Interviewer: How does a binder grip a surface where greasy aromatic rings lie among positively charged arginines? That is the problem at this largely helical site on a DUF393 domain-containing protein from Acidipropionibacterium.

The target sequence is: MITVVPPEGLLLFDSDCGFCTACARWLSRRGARVVTRPLIAADTRALGVDAERALREIPLVGADGVVWGAEAIAGALISCPPPWRWAGRVIASAPVRPLAGRIYAWVARNRHRFPGGSEACRL

The starting design, a 90-residue minibinder, is: SEAEMFRRLAEIFARRARRALERGDLAAFRLHFIMLMIVSEELPEFAERRAELRRRYRRLAREQGEDPDAEISARAMMEFFHRVLGIPAN

In silico complex, binder last:
């Protein structure tokens, strides 16, 4: 069970959600340096992660604390090589962040509508 | 403010969705309507406009032999992923 934040950061995904798992695997295939692990493999109390929120919104645990949702996705993308690094920086930028947050929230609420979940993220 | 940004975006996407319906472009409508739903979620003043646009879409979709509920279907979600988020739809 993971109790210490890796230096690269730790992205914790809901392994009971096929869409969420597929998205995490997609990030890894694009070269994300963040450590990607199932939420159930992590000691959320030791890591300072609100376990209830983590089931609704993906957390990225770093040295400076936890970021959630679209910011977590942006952080994971920033850990990738180009071109995905630049996509992450755009998403994290001040004018884009509120819109990206809304898009993330809508996608998260509607994830059951994706065909097979995994097909949308098989890239 | 953030709320003012979302109101401006909602107005833009509502107008674009309406114009897509006026030219019969259902694919463009679905993209603009998904964006409208996202940016206007917490803006109750847009609820009637969303409902009217949905009714017009359903009517036009039936006329064109398309699924009248496709604006929030798996097909519309895949189009949104591909065009707005840049993820290939495979």
């Amino acid at each position: 069970m993971i109790t210490v934040v890796p230096p690269e950061g730790l992205l914790l995904f809901d392994s009971d959600c096929g869409f969420c798992t597929a998205c995490a695997r997609w990030l890894s295939r694009r070269g994300a340096r963040v450590v990607t692990r199932p939420l159930i493999a992590a000691d959320t109390r030791a890591l300072g992660v609100d376990a209830e929120r983590a089931l609704r919104e993906i957390p990225l645990v770093g040295a400076d604390g936890v970021v959630w949702g679209a910011e977590a996705i942006a952080g994971a993308l920033i850990s990738c090589p180009p071109p995905w690094r630049w996509a992450g920086r755009v998403i994290a930028s001040a004018p884009v962040r509120p819109l990206a947050g809304r898009i993330y929230a809508w996608v998260a609420r509607n994830r059951h509508r994706f065909p097979g979940g995994s097909e949308a993220c098989r890239l | 403010s953030e709320a003012e940004m979302f109101r401006r975006l909602a107005e833009i996407f509502a107008r674009r969705a309406r114009r897509a319906l006026e030219r019969g472009d259902l694919a463009a409508f679905r993209l603009h309507f998904i964006m409208l739903m996202i940016v206007s979620e917490e803006l109750p003043e847009f609820a009637e406009r969303r409902a009217e646009l949905r009714r017009r879409y359903r009517r036009l979709a039936r006329e064109q032999g398309e699924d009248p509920d496709a604006e929030i279907s798996a097909r519309a979600m895949m189009e949104f992923f591909h065009r707005v988020l840049g993820i290939p739809a495979n």

Designer: Every structure and effect here comes from a computer prediction, not from measurement.

Interviewer: What happens when the binder takes Glu41Val and Asn90Tyr together?

Designer: Both are loop positions. Glu41 forms a salt bridge with the target's Arg109, while Asn90 has no lasting partner. The pair is predicted to impair binding, so the start remains the current lead. The mutant cannot be placed reliably on the target. Losing the bridge is a plausible cause, but the two edits cannot be separated.

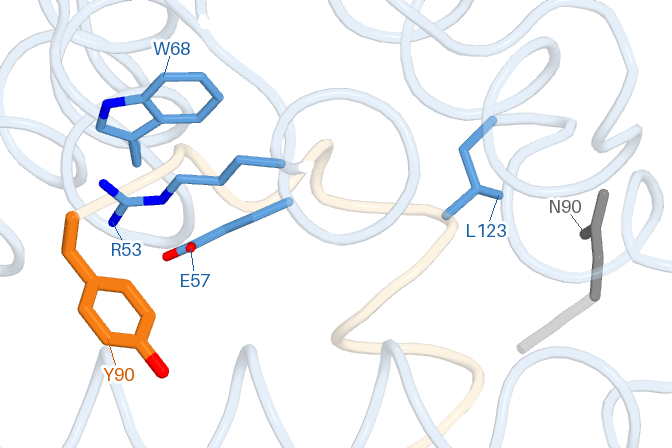
Asn90Tyr is overlaid on the earlier pose near target Arg53, Glu57, Trp68 and Leu123, with the old side chain gray, the new one orange and target residues blue. Only one of the repeated predictions is pictured each time, with dashes for its possible hydrogen bonds; some don't hold up in repeat predictions, and the text doesn't count them.

Interviewer: And Phe6Ala with Glu52Arg?

Designer: Phe6, in the binder's first helix, rests against target Pro98, Leu99 and Arg102. Glu52, in the third, makes no consistent contact. This mutant is a poorer predicted binder, with an uncertain placement. Removing the ring probably leaves a gap, though the charge reversal may also matter.

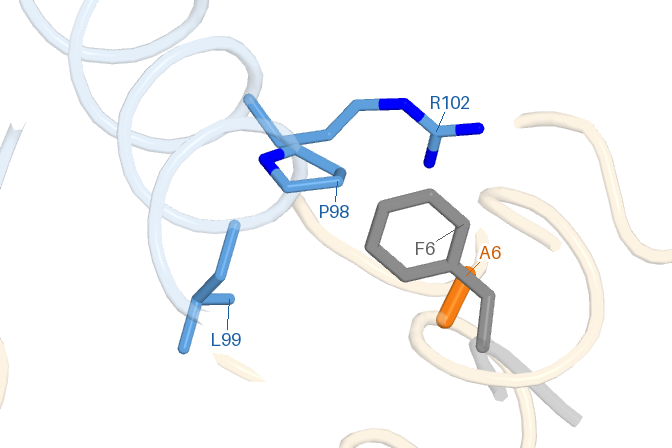
Phe6Ala is overlaid on the earlier pose beside target Pro98, Leu99 and Arg102.

Interviewer: What about Leu85Ala alone?

Designer: Leu85, in the fourth helix, only grazes target Ile103. Shortening it is predicted to impair binding, and no dependable arrangement emerges. So slight a contact hardly explains that; perhaps the leucine also supports the binder's own fold.

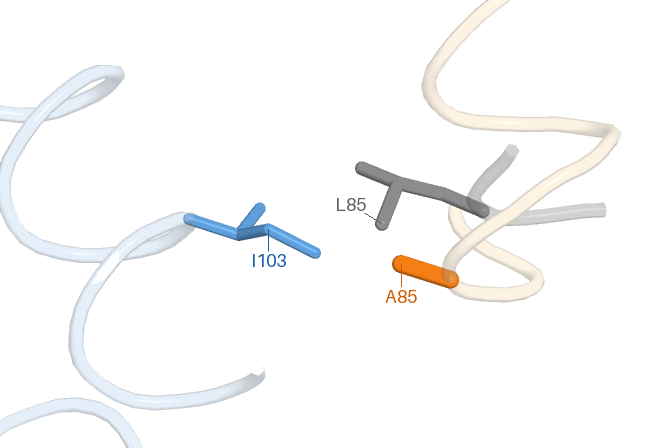
Leu85Ala is shown with target Ile103.

Interviewer: How does Phe81Leu fare?

Designer: Phe81, on the same helix, meets the rings of target Phe19 and Phe114. The edit is predicted to improve binding, and this mutant becomes the current lead. Leu81 keeps only the Phe19 contact. Elsewhere, binder Glu71 gains a salt bridge to target Arg113 and binder Ser73 meets target Trp106, while the binder's Met77 and Phe80 lose touch with Arg113 and Trp106, respectively. The smaller side chain may let the helix settle differently.

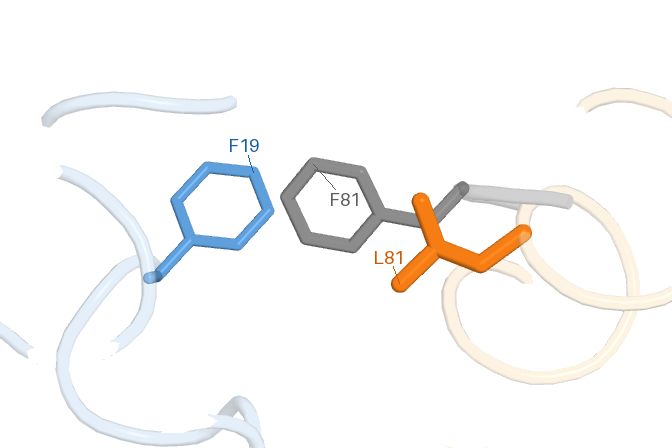
Phe81Leu is shown beside target Phe19, with the old binder overlaid on the new pose.

Interviewer: With Leu81 in place, what does Glu41Phe do?

Designer: It swaps the acid paired with target Arg109 for an aromatic ring. The result is a far poorer predicted binder with no trustworthy pose. A ring can stack against arginine, but here that apparently cannot replace the charge pairing.

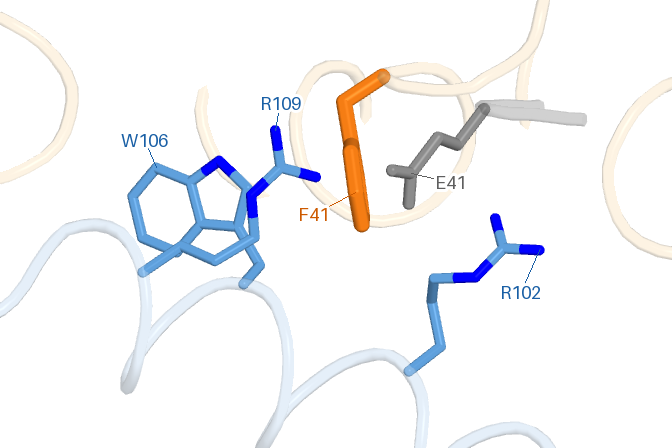
Glu41Phe is shown with target Arg102, Trp106 and Arg109.

Interviewer: And Ile38Lys?

Designer: Ile38, in the second helix, nestles against target Arg102, Ile103 and Trp106, with a backbone hydrogen bond to Arg102. Lysine is predicted to impair binding severely. Its contacts are unresolved, but it would probably push a positive charge into a nonpolar patch beside an arginine.

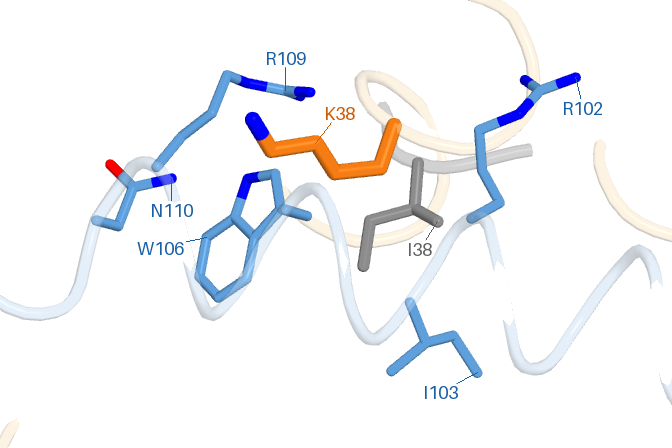
Ile38Lys is overlaid on the earlier pose among target Arg102, Ile103, Trp106, Arg109 and Asn110.

Interviewer: What comes of Glu41Asp?

Designer: The partner of target Arg109 keeps its charge and loses one methylene group. That makes a poorer predicted binder than the current lead, without a clear docking position. I infer that reach matters here as well as charge.

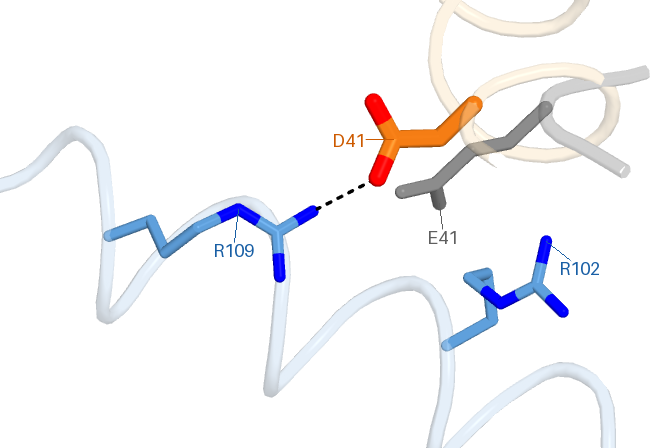
Glu41Asp is shown with target Arg102 and Arg109.

Interviewer: What about Phe6Glu?

Designer: An acid replaces the ring lying on target Pro98, Leu99 and Arg102. This is predicted to impair binding greatly, and the complex is poorly defined. Glutamate could in principle pair with the arginine, but it is probably a bad cover for proline and leucine.

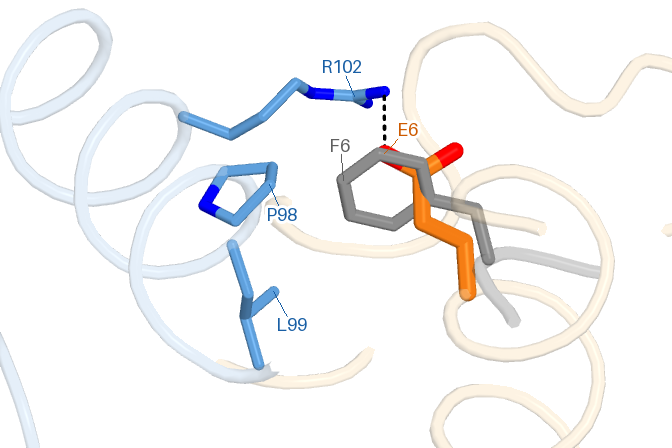
Phe6Glu is shown with target Pro98, Leu99 and Arg102.

Interviewer: And Phe6Tyr?

Designer: The ring on that same patch gains a hydroxyl. The mutant is a much poorer predicted binder, again with no reliable geometry. The hydroxyl may lack room, or be buried without a hydrogen-bond partner. Together, the edits here suggest a need for a large, wholly nonpolar side chain.

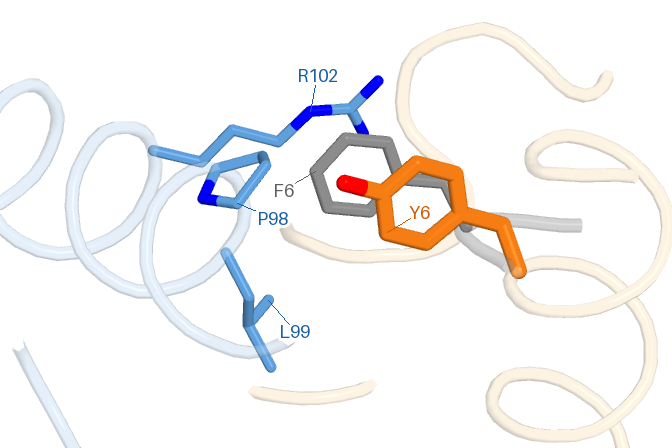
Phe6Tyr is shown with target Pro98, Leu99 and Arg102.

Interviewer: How do Glu41Tyr and Leu81Ile do together?

Designer: Glu41 bridges to target Arg109, and Leu81 touches target Phe19. The combination is predicted to impair binding sharply, leaving the pose in doubt. Losing the acid fits the other results at position 41, but isoleucine's branching near the backbone could also disturb the fourth helix.

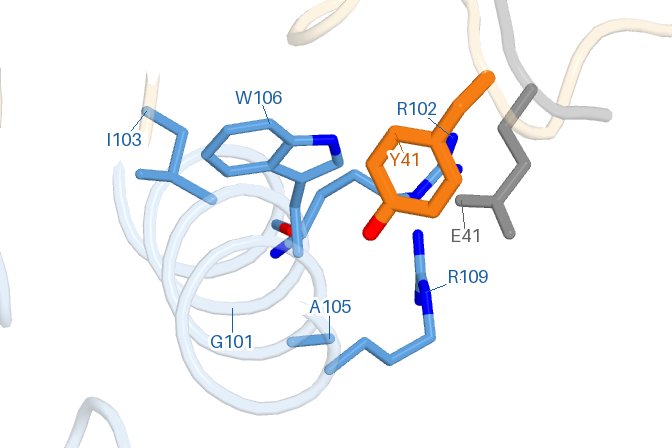
Glu41Tyr is overlaid on the earlier pose near target Arg102, Ala105, Trp106 and Arg109.

Interviewer: What does Met5Ile do?

Designer: In the current lead, Met5 of the first helix just brushes target Pro95, Pro98 and Leu99. Isoleucine gives a poorer predicted binder whose placement is unclear. Those faint contacts do not explain the loss.

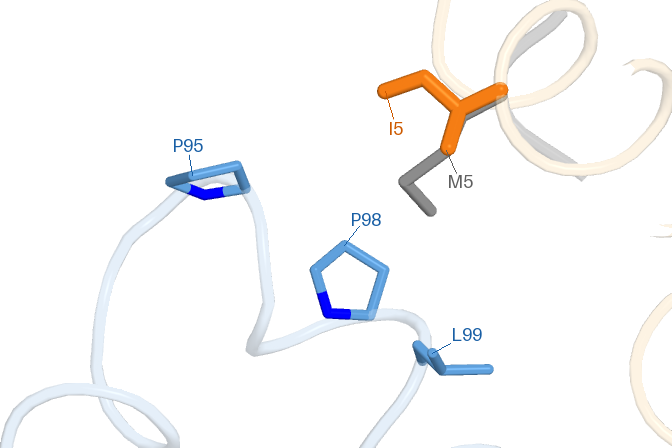
Met5Ile is shown with target Pro95, Pro98 and Leu99.

Interviewer: And Met37Glu with Ile87Phe?

Designer: Neither Met37, in the second helix, nor Ile87, in a loop near the chain's end, holds a steady contact with the target. The pair is predicted to improve binding greatly, and both edits join Leu81 in the current lead. Glu37 forms a salt bridge with target Arg113, while Phe87 lies against target Ala22, Cys23 and Trp26. Binder Ala74 also gains contact with target Arg113 and Phe114, and binder Leu85 with target Trp84. A new charge pair and a wider nonpolar footprint may both contribute, but this mutant cannot divide the credit.

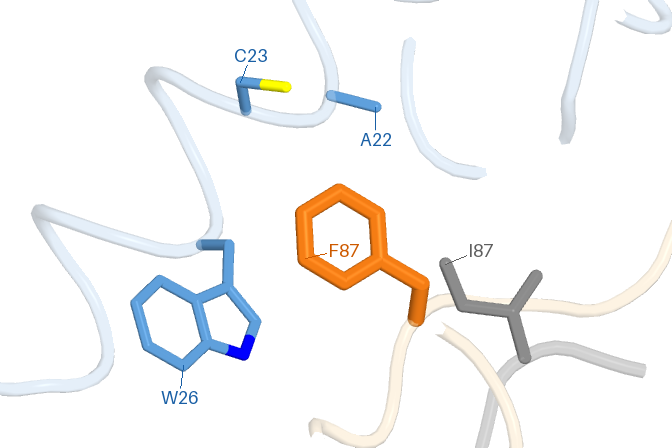
Ile87Phe is shown with target Ala22, Cys23 and Trp26.

Interviewer: From there, what about Glu37Leu?

Designer: This removes that acid facing target Arg113 and leaves Phe87 alone. It is a poorer predicted binder, so Glu37 stays. Leucine finds no stable partner on the target, which suggests that the salt bridge makes a contribution of its own.

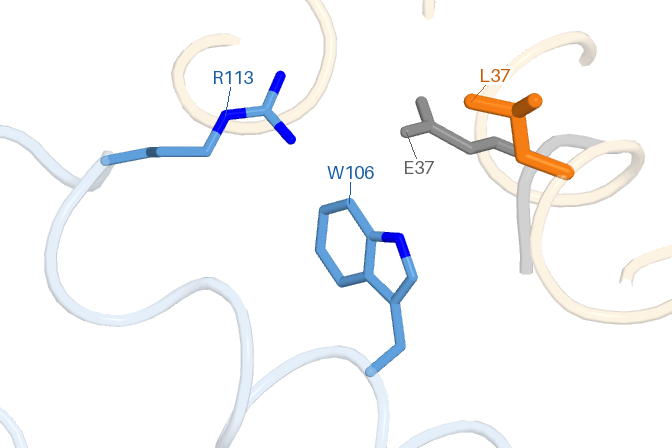
Glu37Leu is shown with target Trp106 and Arg113.

Interviewer: How does Ile38Val compare?

Designer: It trims one carbon from the side chain set against target Arg102, Ile103 and Trp106. The edit is predicted to impair binding. Valine retains those neighbors and the backbone hydrogen bond, and binder Met78 even gains contact with target Phe19, so the contacts alone give no explanation. Valine may simply fill the space less snugly.

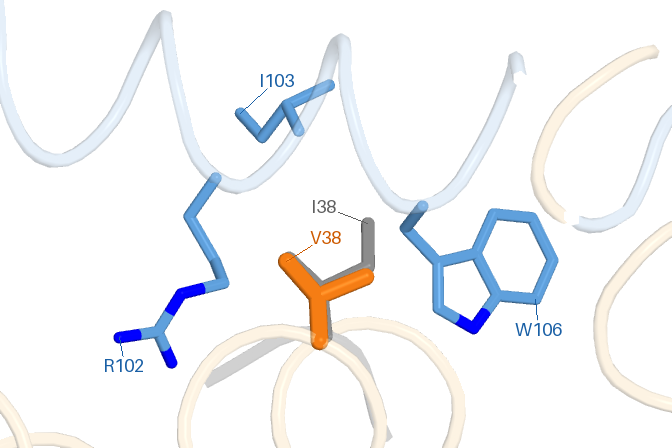
Ile38Val is shown with target Arg102, Ile103 and Trp106.

Interviewer: And Ala74Tyr?

Designer: Ala74, in the fourth helix, sits against target Arg113 and Phe114. Predicted binding is essentially unchanged, and the current lead keeps alanine. Tyrosine holds both contacts and adds a hydrogen bond to the backbone of Arg113, while binder Met77 picks up target Trp106. The cost of ordering and desolvating a larger side chain may offset those gains.

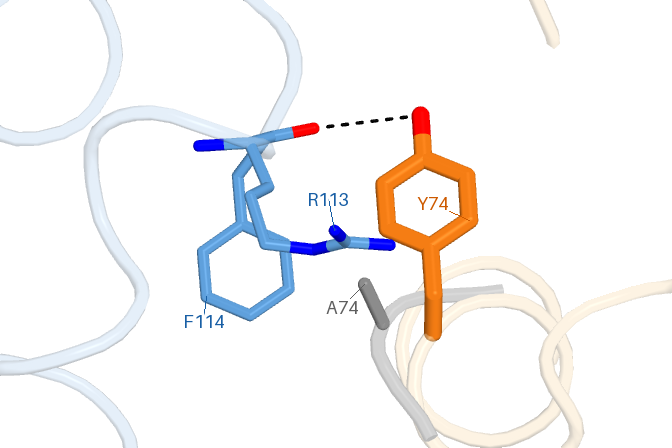
Ala74Tyr is shown with target Arg113 and Phe114.

Interviewer: What happens with Glu71Asp?

Designer: Glu71 is the loop residue that forms a salt bridge with target Arg113. Aspartate makes a better predicted binder and is carried forward. The bridge persists, so no new contact accounts for the gain. Perhaps the shorter side chain gives up less freedom in making it.

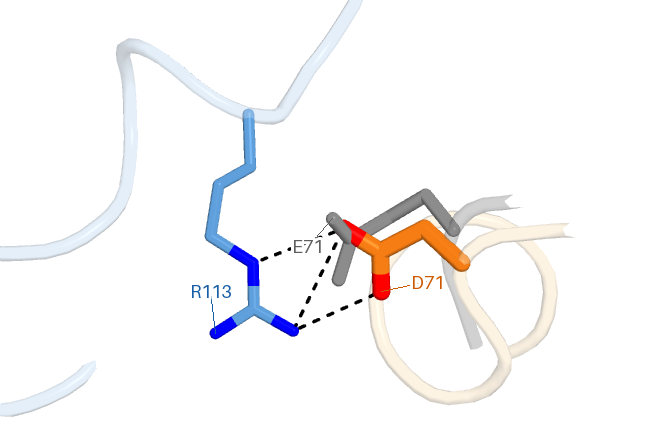
Glu71Asp is shown with target Arg113.

Interviewer: Which design comes out best overall?

Designer: The one carrying Met37Glu, Glu71Asp, Phe81Leu and Ile87Phe. It is a far better predicted binder than the start, and its interface is modelled with confidence.

Its sequence is: SEAEMFRRLAEIFARRARRALERGDLAAFRLHFIMLEIVSEELPEFAERRAELRRRYRRLAREQGEDPDADISARAMMEFLHRVLGFPAN

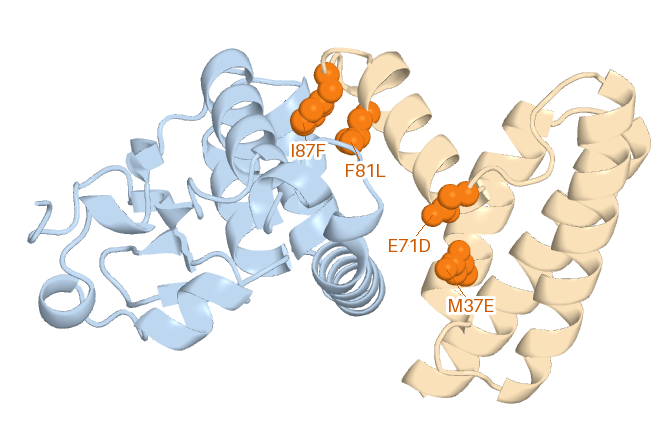
The whole final complex is shown with the target pale blue, the binder pale orange and the side chains that differ from the start as orange spheres.

Interviewer: So what does this target want from a binder?

Designer: The predictions favor closely fitted nonpolar side chains, with acids positioned to meet the arginines. Binder Phe6 covers target Leu99 and Arg102, and binder Ile38 fits against target Arg102, Ile103 and Trp106. Leucine is preferred to phenylalanine at position 81, facing target Phe19, and to alanine at position 85, which ends up against target Trp26 and Trp84. Binder Phe87 extends that surface, although its benefit is seen only together with Glu37.

For the charges, the predictions favor Glu41 opposite target Arg109, and Glu37 and Asp71 opposite target Arg113. The preferred length depends on the position: the longer acid at 41, the shorter at 71.

They argue against replacing the acids at 37 and 41 with uncharged residues, putting polar groups at 6 or a positive charge at 38, shrinking 38 or 85, and exchanging Met5 for isoleucine. Position 74 tolerates a large ring, but added contacts there bring no predicted gain in binding.